Tuning a minibinder against a nuclear transport factor 2 family protein

The binder covers a mostly helical patch on a nuclear transport factor 2 family protein from Pseudomonadota. Leucines, a proline and an alanine give this surface some greasy character, alongside acidic side chains, a lysine and a few amides. The binder is a helical miniprotein of 66 residues that meets the patch mainly with its first and third helices. Every structure and every effect on binding described here comes from computation, not from experiment.

Target sequence: MSDSEAQQRLIALTKQYFVKGDAGDPSVLEMFSDQVQVYFPKFGTRTGKAAVLNFVQGLLGNLQSLTHAVESYNYLVVGNTVVVEGTESGVMRDGTSWPVEGRSEGRFCNVFEFDGDLITRVFIYVDPDFTGADEARRYWV

Starting binder: SDVSDEDMAKVIEILKNMTRQQLDDKADADAVIKAIDENAGLSADDLAKLVFGLIKATQERNAARR

Folding the sequences together gives this model.
């Protein structure tokens, strides 16, 4: 497999992760190694498929929907690492939505590590303050 | 899958909590929790698929009654 083909494979797997996650498709769990490391802001790093399920539980408890426009993102691949950046959108169970300018703009960056076709690490870099509770802590305006 | 017994116990507990979170009717939740216990020998992937399927089917059934 050429380097270009290998890179396109990893990008395709990354897109599948978002598509399955947005759909609430439990087969997304099959995409992870048993020792996967997961990071989400404020909650730190956790290991294993239980960490993935715990993250899904939190999403289902808080969100009506989450949407990733996977064809619009910037994908950077080096070896077995994929960096993806873009804008996500969602609706909280209380009806609060993002992106909203000045409150939550929905920008994110995710870093994936792969071993073959399996995700061994997914670090999620997003501002988790969808409702603007942190307004008093804004460093610049 | 090389999921440890400890990790599998965590998976099972999370799936039970998701069931309670997603199903308002206690009898419905208890039925899914019973199915989790009866199928604890499945892999984490297969158990998750079973549980999500049961939750979805229950929600669709309840929506059809309303």
């Amino acid at each position: 497999m050429s380097d270009s083909e290998a890179q396109q494979r990893l990008i395709a797997l990354t897109k599948q992760y978002f598509v399955k996650g947005d759909a609430g498709d439990p087969s997304v769990l099959e995409m992870f190694s048993d020792q996967v490391q997961v990071y989400f802001p404020k909650f730190g790093t956790r290991t294993g498929k239980a960490a993935v399920l715990n993250f899904v539980q939190g999403l289902l408890g808080n969100l009506q929907s989450l949407t990733h426009a996977v064809e619009s993102y910037n994908y950077l691949v080096v070896g077995n690492t994929v960096v993806v950046e873009g804008t996500e959108s969602g609706v909280m169970r209380d009806g609060t939505s993002w992106p909203v300018e000045g409150r939550s703009e929905g920008r994110f960056c995710n870093v994936f590590e792969f071993d073959g076709d399996l995700i061994t690490r997914v670090f999620i870099y997003v501002d988790p303050d969808f409702t603007g509770a942190d307004e008093a802590r804004r460093y610049w305006v | 899958s090389d999921v440890s017994d400890e990790d599998m116990a965590k998976v099972i507990e999370i799936l039970k909590n998701m069931t309670r979170q997603q199903l308002d009717d206690k009898a419905d939740a208890d039925a899914v929790i019973k199915a989790i216990d009866e199928n604890a020998g499945l892999s984490a992937d297969d158990l998750a698929k079973l549980v999500f399927g049961l939750i979805k089917a229950t929600q669709e059934r309840n929506a059809a009654r309303r």

Round 1 changes the binder's lysine 49 to arginine. The lysine, in the third helix, rests against target Pro26 and forms a salt bridge with target Glu30. The change is expected to leave binding about as it is, so the starting design stays. Arginine keeps the salt bridge but gives up the proline contact, and one long cation seems to serve about as well as another.

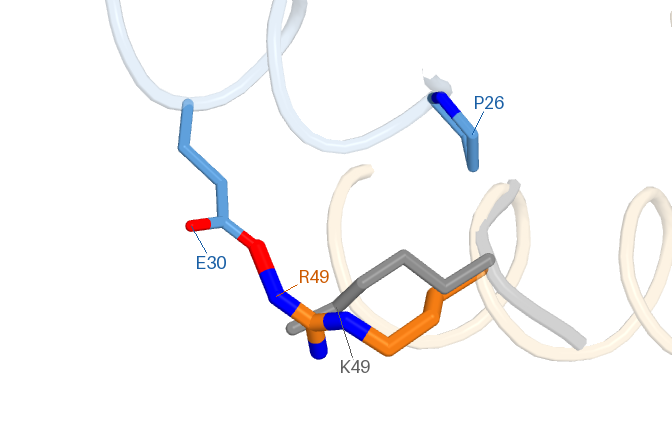
Binder lysine 49 (gray) to arginine (orange), with target Pro26 and Glu30 in blue. Each close-up shows one of several predicted models, with close polar atoms joined by dashes; the discussion ignores those that don't recur across predictions.

Round 2 changes serine 1 to aspartate and alanine 48 to glutamate. The serine hydrogen bonds to target Asp34, while the alanine, in the third helix, just grazes target Pro26, Leu29 and Leu53. For binding, the pair is predicted to be very harmful, and it is dropped. The variant has no reliable bound arrangement to inspect. Either acid could be responsible, since one would sit near another carboxylate and the other against nonpolar side chains.

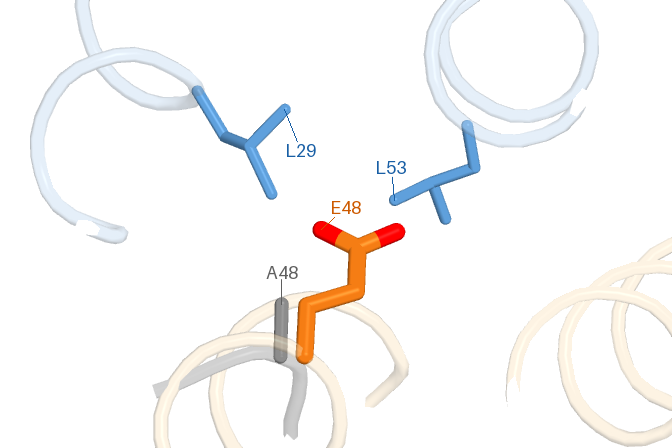
Binder alanine 48 to glutamate, with target Leu29 and Leu53.

Round 3 changes both aspartate 45 and lysine 49 to tyrosine in the third helix. The aspartate lies against target Glu30 and pairs with the target's own Lys49, while the binder's lysine meets target Pro26 and Glu30. In the model, this variant looks like a far worse binder than the best design so far. Its placement is uncertain, but trading two salt bridges for bulky rings is a plausible cause.

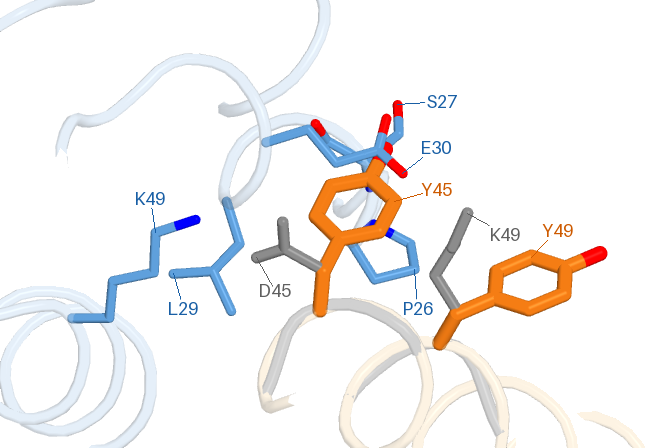
Binder aspartate 45 and lysine 49 to tyrosine, overlaid on the earlier pose, with target Pro26, Glu30 and Lys49.

Round 4 combines aspartate 45 to tyrosine with aspartate 2 to histidine. Binder Asp45 pairs with target Lys49, and binder Asp2, in the opening loop, makes a backbone hydrogen bond to target Asp34. Together these changes are predicted to disfavor binding strongly, and no dependable pose emerges. Suspicion falls on the tyrosine shared with the previous round, though neither round tests it alone.

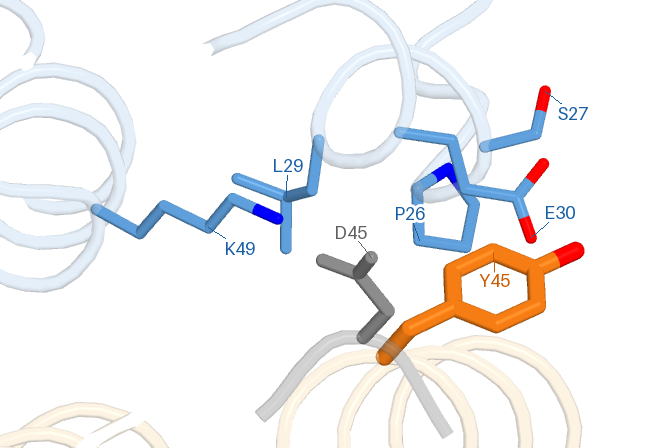
Binder aspartate 45 to tyrosine, with target Leu29, Glu30 and Lys49.

Round 5 changes glutamine 21 to valine. This first-helix glutamine hydrogen bonds to the backbone of target Gln57 and touches target Gly61. Predicted affinity is severely compromised. The new contacts cannot be read with confidence, but valine is short and has no side-chain amide, so losing that hydrogen bond is the likely cost.

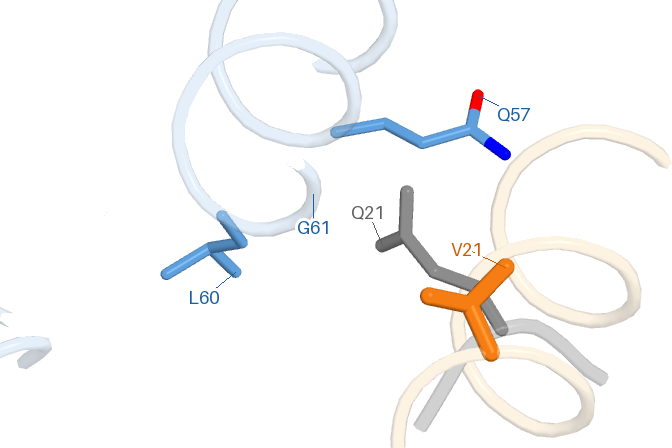
Binder glutamine 21 to valine, with target Gln57, Leu60 and Gly61.

Round 6 changes lysine 10 to methionine and aspartate 45 to glutamate. The first-helix lysine leans on target Ala50, and the aspartate contacts target Glu30 and Lys49. Computed binding strength seems far lower than for the best design so far. Methionine keeps the alanine contact, and glutamate keeps the salt bridge and reaches target Leu29, but it also comes close to target Asp34. That repulsion may matter, although the methionine could share the blame.

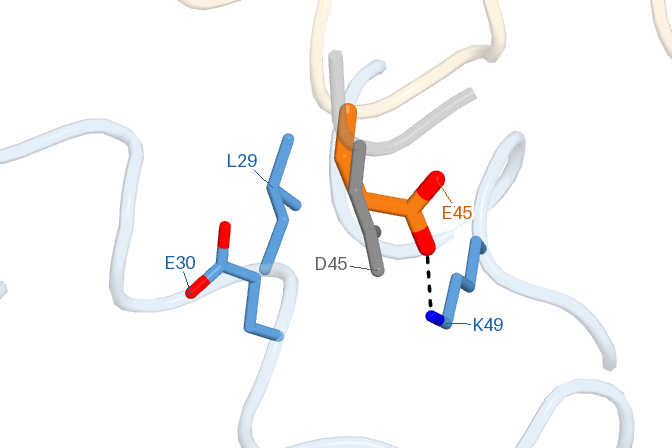
Binder aspartate 45 to glutamate, with target Leu29, Glu30 and Lys49.

Round 7 changes aspartate 7 to leucine and glutamine 21 to methionine, both in the first helix. The aspartate only brushes target Ala50, while the glutamine bonds to the backbone of target Gln57. The pair is expected to weaken binding greatly, and the model finds no convincing placement. Methionine has roughly glutamine's reach without its amide, which hints that length alone is not enough, though the leucine's part is unknown.

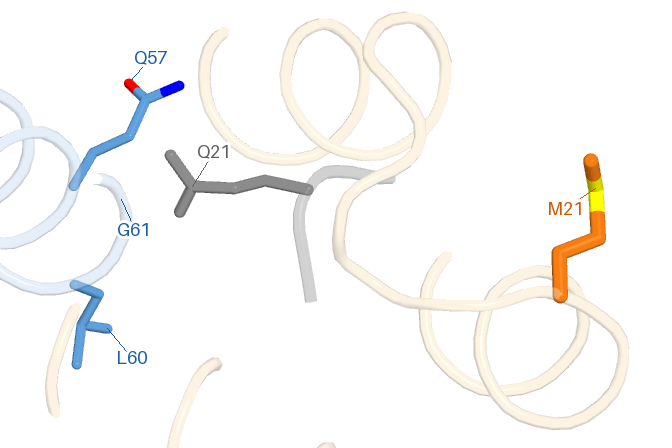
Binder glutamine 21 to methionine, overlaid on the earlier pose, with target Gln57, Leu60 and Gly61.

Round 8 changes alanine 44 to glutamate and alanine 48 to arginine. Both third-helix alanines lightly touch target Leu29, and the second also skims target Pro26 and Leu53. The modelled effect on binding is very harmful. With no trustworthy pose, a reasonable guess is that large charged side chains fit poorly where methyl groups faced leucines.

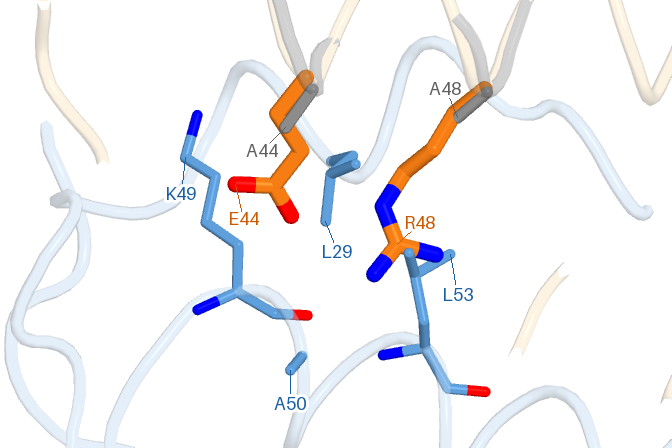
Binder alanine 44 to glutamate and alanine 48 to arginine, overlaid on the earlier pose, with target Leu29, Lys49, Ala50 and Leu53.

Round 9, still working from the starting design, changes aspartate 2 to glycine and lysine 49 to isoleucine. The aspartate has its backbone hydrogen bond to target Asp34, and the lysine touches target Pro26 and pairs with target Glu30. This variant looks like a better binder in the prediction, and both changes carry forward. Glycine makes only glancing contact with target Asp34 and Gln35, while isoleucine settles against target Pro26, Ser27 and Glu30. Binder Asp45 also gains contact with target Leu29, and its charge no longer crowds target Glu30. Closer packing may outweigh the lost salt bridge, but the credit cannot be divided between the changes.

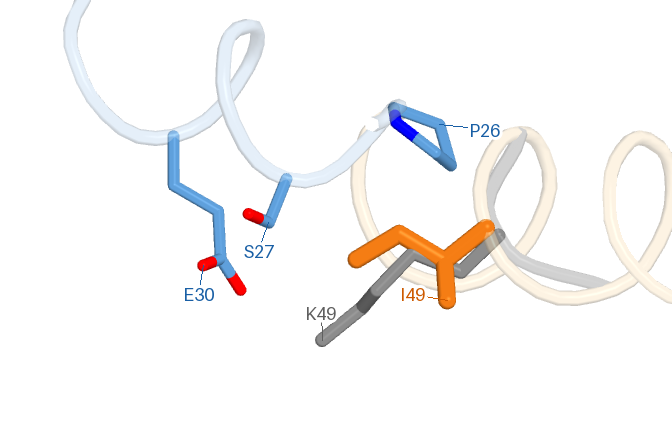
Binder lysine 49 to isoleucine, with target Pro26, Ser27 and Glu30.

Round 10 changes serine 1 to glutamine and lysine 10 to tyrosine. The serine now only grazes target Asp34, and the lysine still rests on target Ala50. These changes are computed to disfavor binding heavily. Glutamine is as loosely engaged as serine was, while tyrosine leaves the alanine and scarcely reaches target Asn54. The lost packing may contribute, but it hardly explains so large a drop.

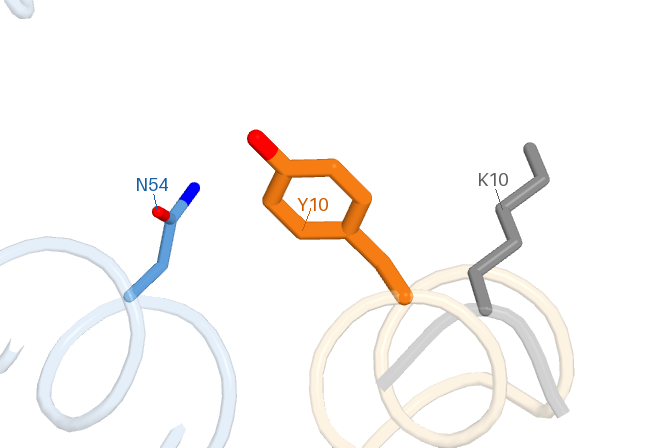
Binder lysine 10 to tyrosine, with the old binder overlaid on the new pose and target Asn54 shown.

Round 11 changes aspartate 45 to glycine. The aspartate sits against target Leu29 and Glu30 and forms its salt bridge with target Lys49. Modelled affinity is badly compromised, and the bound arrangement is unresolved. This single change suggests that the aspartate itself matters, since glycine removes both charge and packing and may also loosen the helix.

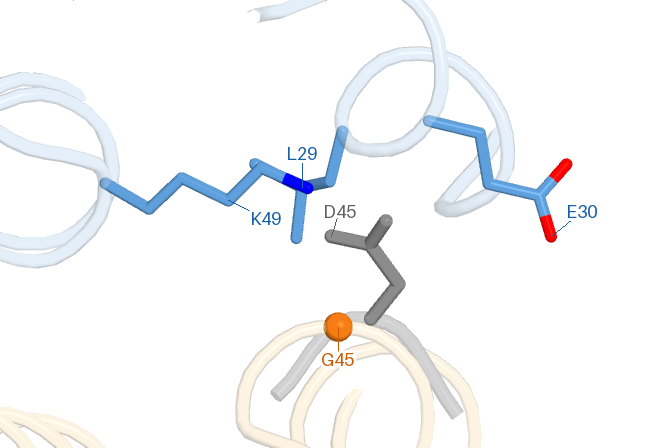
Binder aspartate 45 to glycine, with target Leu29, Glu30 and Lys49.

Round 12 changes methionine 18 to isoleucine in the first helix, where the methionine lies against target Gln57. Predicted binding strength seems higher than for the best design so far, and the isoleucine is kept. It touches the same glutamine, while binder Phe52 loses contact with target Val56, so the contacts offer no clear explanation. Perhaps a less flexible side chain costs less to hold in place.

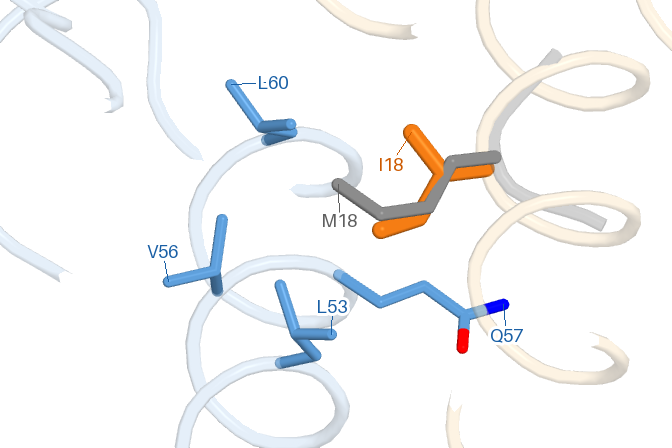
Binder methionine 18 to isoleucine, with target Leu53, Val56, Gln57 and Leu60.

Round 13 changes glutamine 21 to histidine and aspartate 45 to glutamate. The old residues supply the hydrogen bond to target Gln57 and the salt bridge to target Lys49. The pair is expected to weaken binding sharply. Histidine touches target Gly61 but lacks the hydrogen bond, and glutamate again keeps the bridge while approaching target Asp34. Binder Val3, Val11 and Ile49 also lose some packing, though binder Ile14 gains some. Both changes plausibly disturb polar contacts that depend on exact geometry.

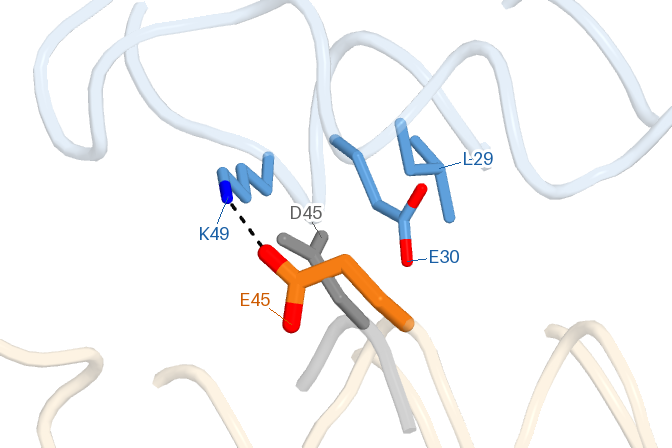
Binder aspartate 45 to glutamate, with target Leu29, Glu30 and Lys49.

Round 14 changes isoleucine 14 to valine and aspartate 24 to proline. The first-helix isoleucine contacts target Ala50, Leu53 and Asn54, while the aspartate sits in a loop with no lasting target contact. For binding, the pair is predicted to be beneficial, and both changes are kept. Valine holds on to target Leu53 and Asn54, and binder Ile18 now reaches that leucine too. The smaller side chain may let the helix settle, or the proline, which also makes no regular contact, may stiffen the loop.

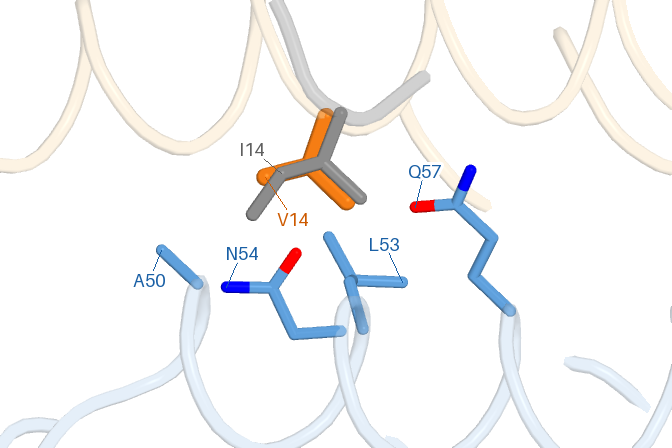
Binder isoleucine 14 to valine, with target Ala50, Leu53, Asn54 and Gln57.

Round 15 changes leucine 15 to asparagine and phenylalanine 52 to methionine. The old residues press on target Leu53 from the first and third helices, and the ring also meets target Pro26. By computation, this variant looks like a much worse binder than the best design so far. It cannot be placed reliably, but a polar amide and the loss of the ring would probably erode the hydrophobic cover over that leucine.

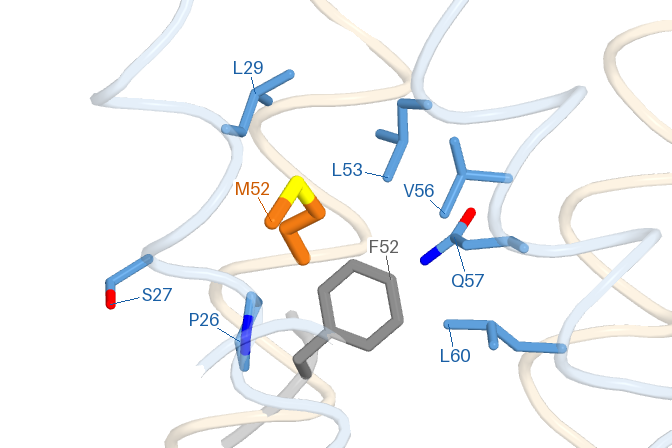
Binder phenylalanine 52 to methionine, with target Pro26, Leu29, Leu53 and Val56.

Round 16 changes glycine 41 to aspartate, at a loop position with no persistent target contact. The change has an essentially neutral predicted influence on binding and is not kept. The aspartate does not engage the target either, which probably explains the indifference.

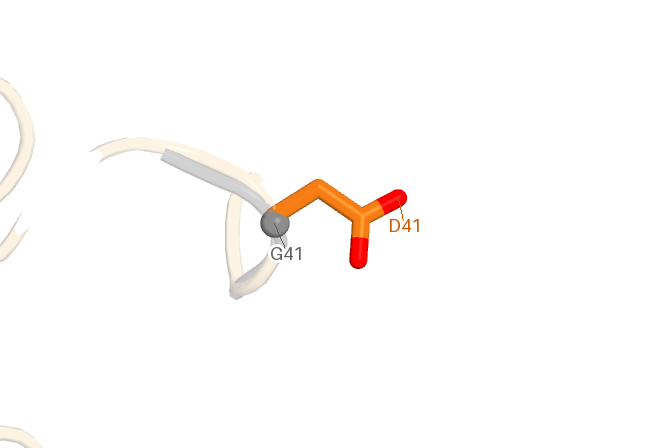
Binder glycine 41 to aspartate, with no target residue near enough to draw.

The best design overall comes from round 14 and is predicted to bind far better than the start. It carries Gly2, Val14, Ile18, Pro24 and Ile49.

Final binder: SGVSDEDMAKVIEVLKNITRQQLPDKADADAVIKAIDENAGLSADDLAILVFGLIKATQERNAARR

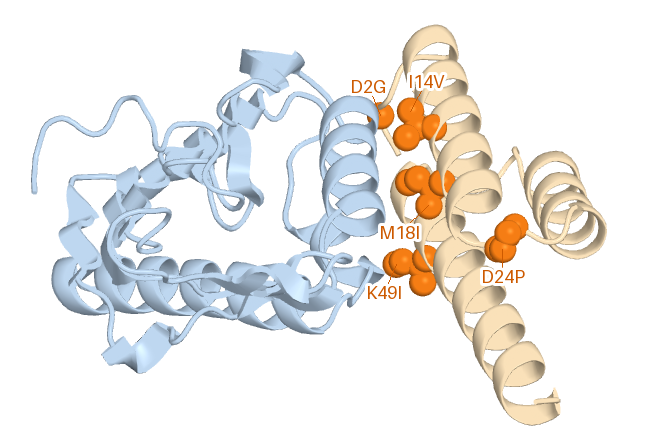
The final complex, with the target pale blue, the binder pale orange and side chains that differ from the start as orange spheres.

Against this target, the predictions favor a hydrophobic face centered on target Leu53, supplied by binder Val11, Val14, Leu15, Ile18 and Phe52. Binder Ile49 joins that phenylalanine over target Pro26, while binder Val3 and Gln22 extend the contact to target Asp34 and Leu60. They also favor two specific polar residues on the binder: glutamine at 21 to hydrogen bond with the backbone of target Gln57, and aspartate at 45 to pair with target Lys49.

The clearest thing to avoid is replacing either polar residue, since every variant that does so is predicted to bind far worse. On the weaker evidence of paired changes, the predictions also favor keeping binder positions 44 and 48 small and uncharged, retaining lysine at 10, leucine at 15 and phenylalanine at 52, and keeping added acid away from target Asp34.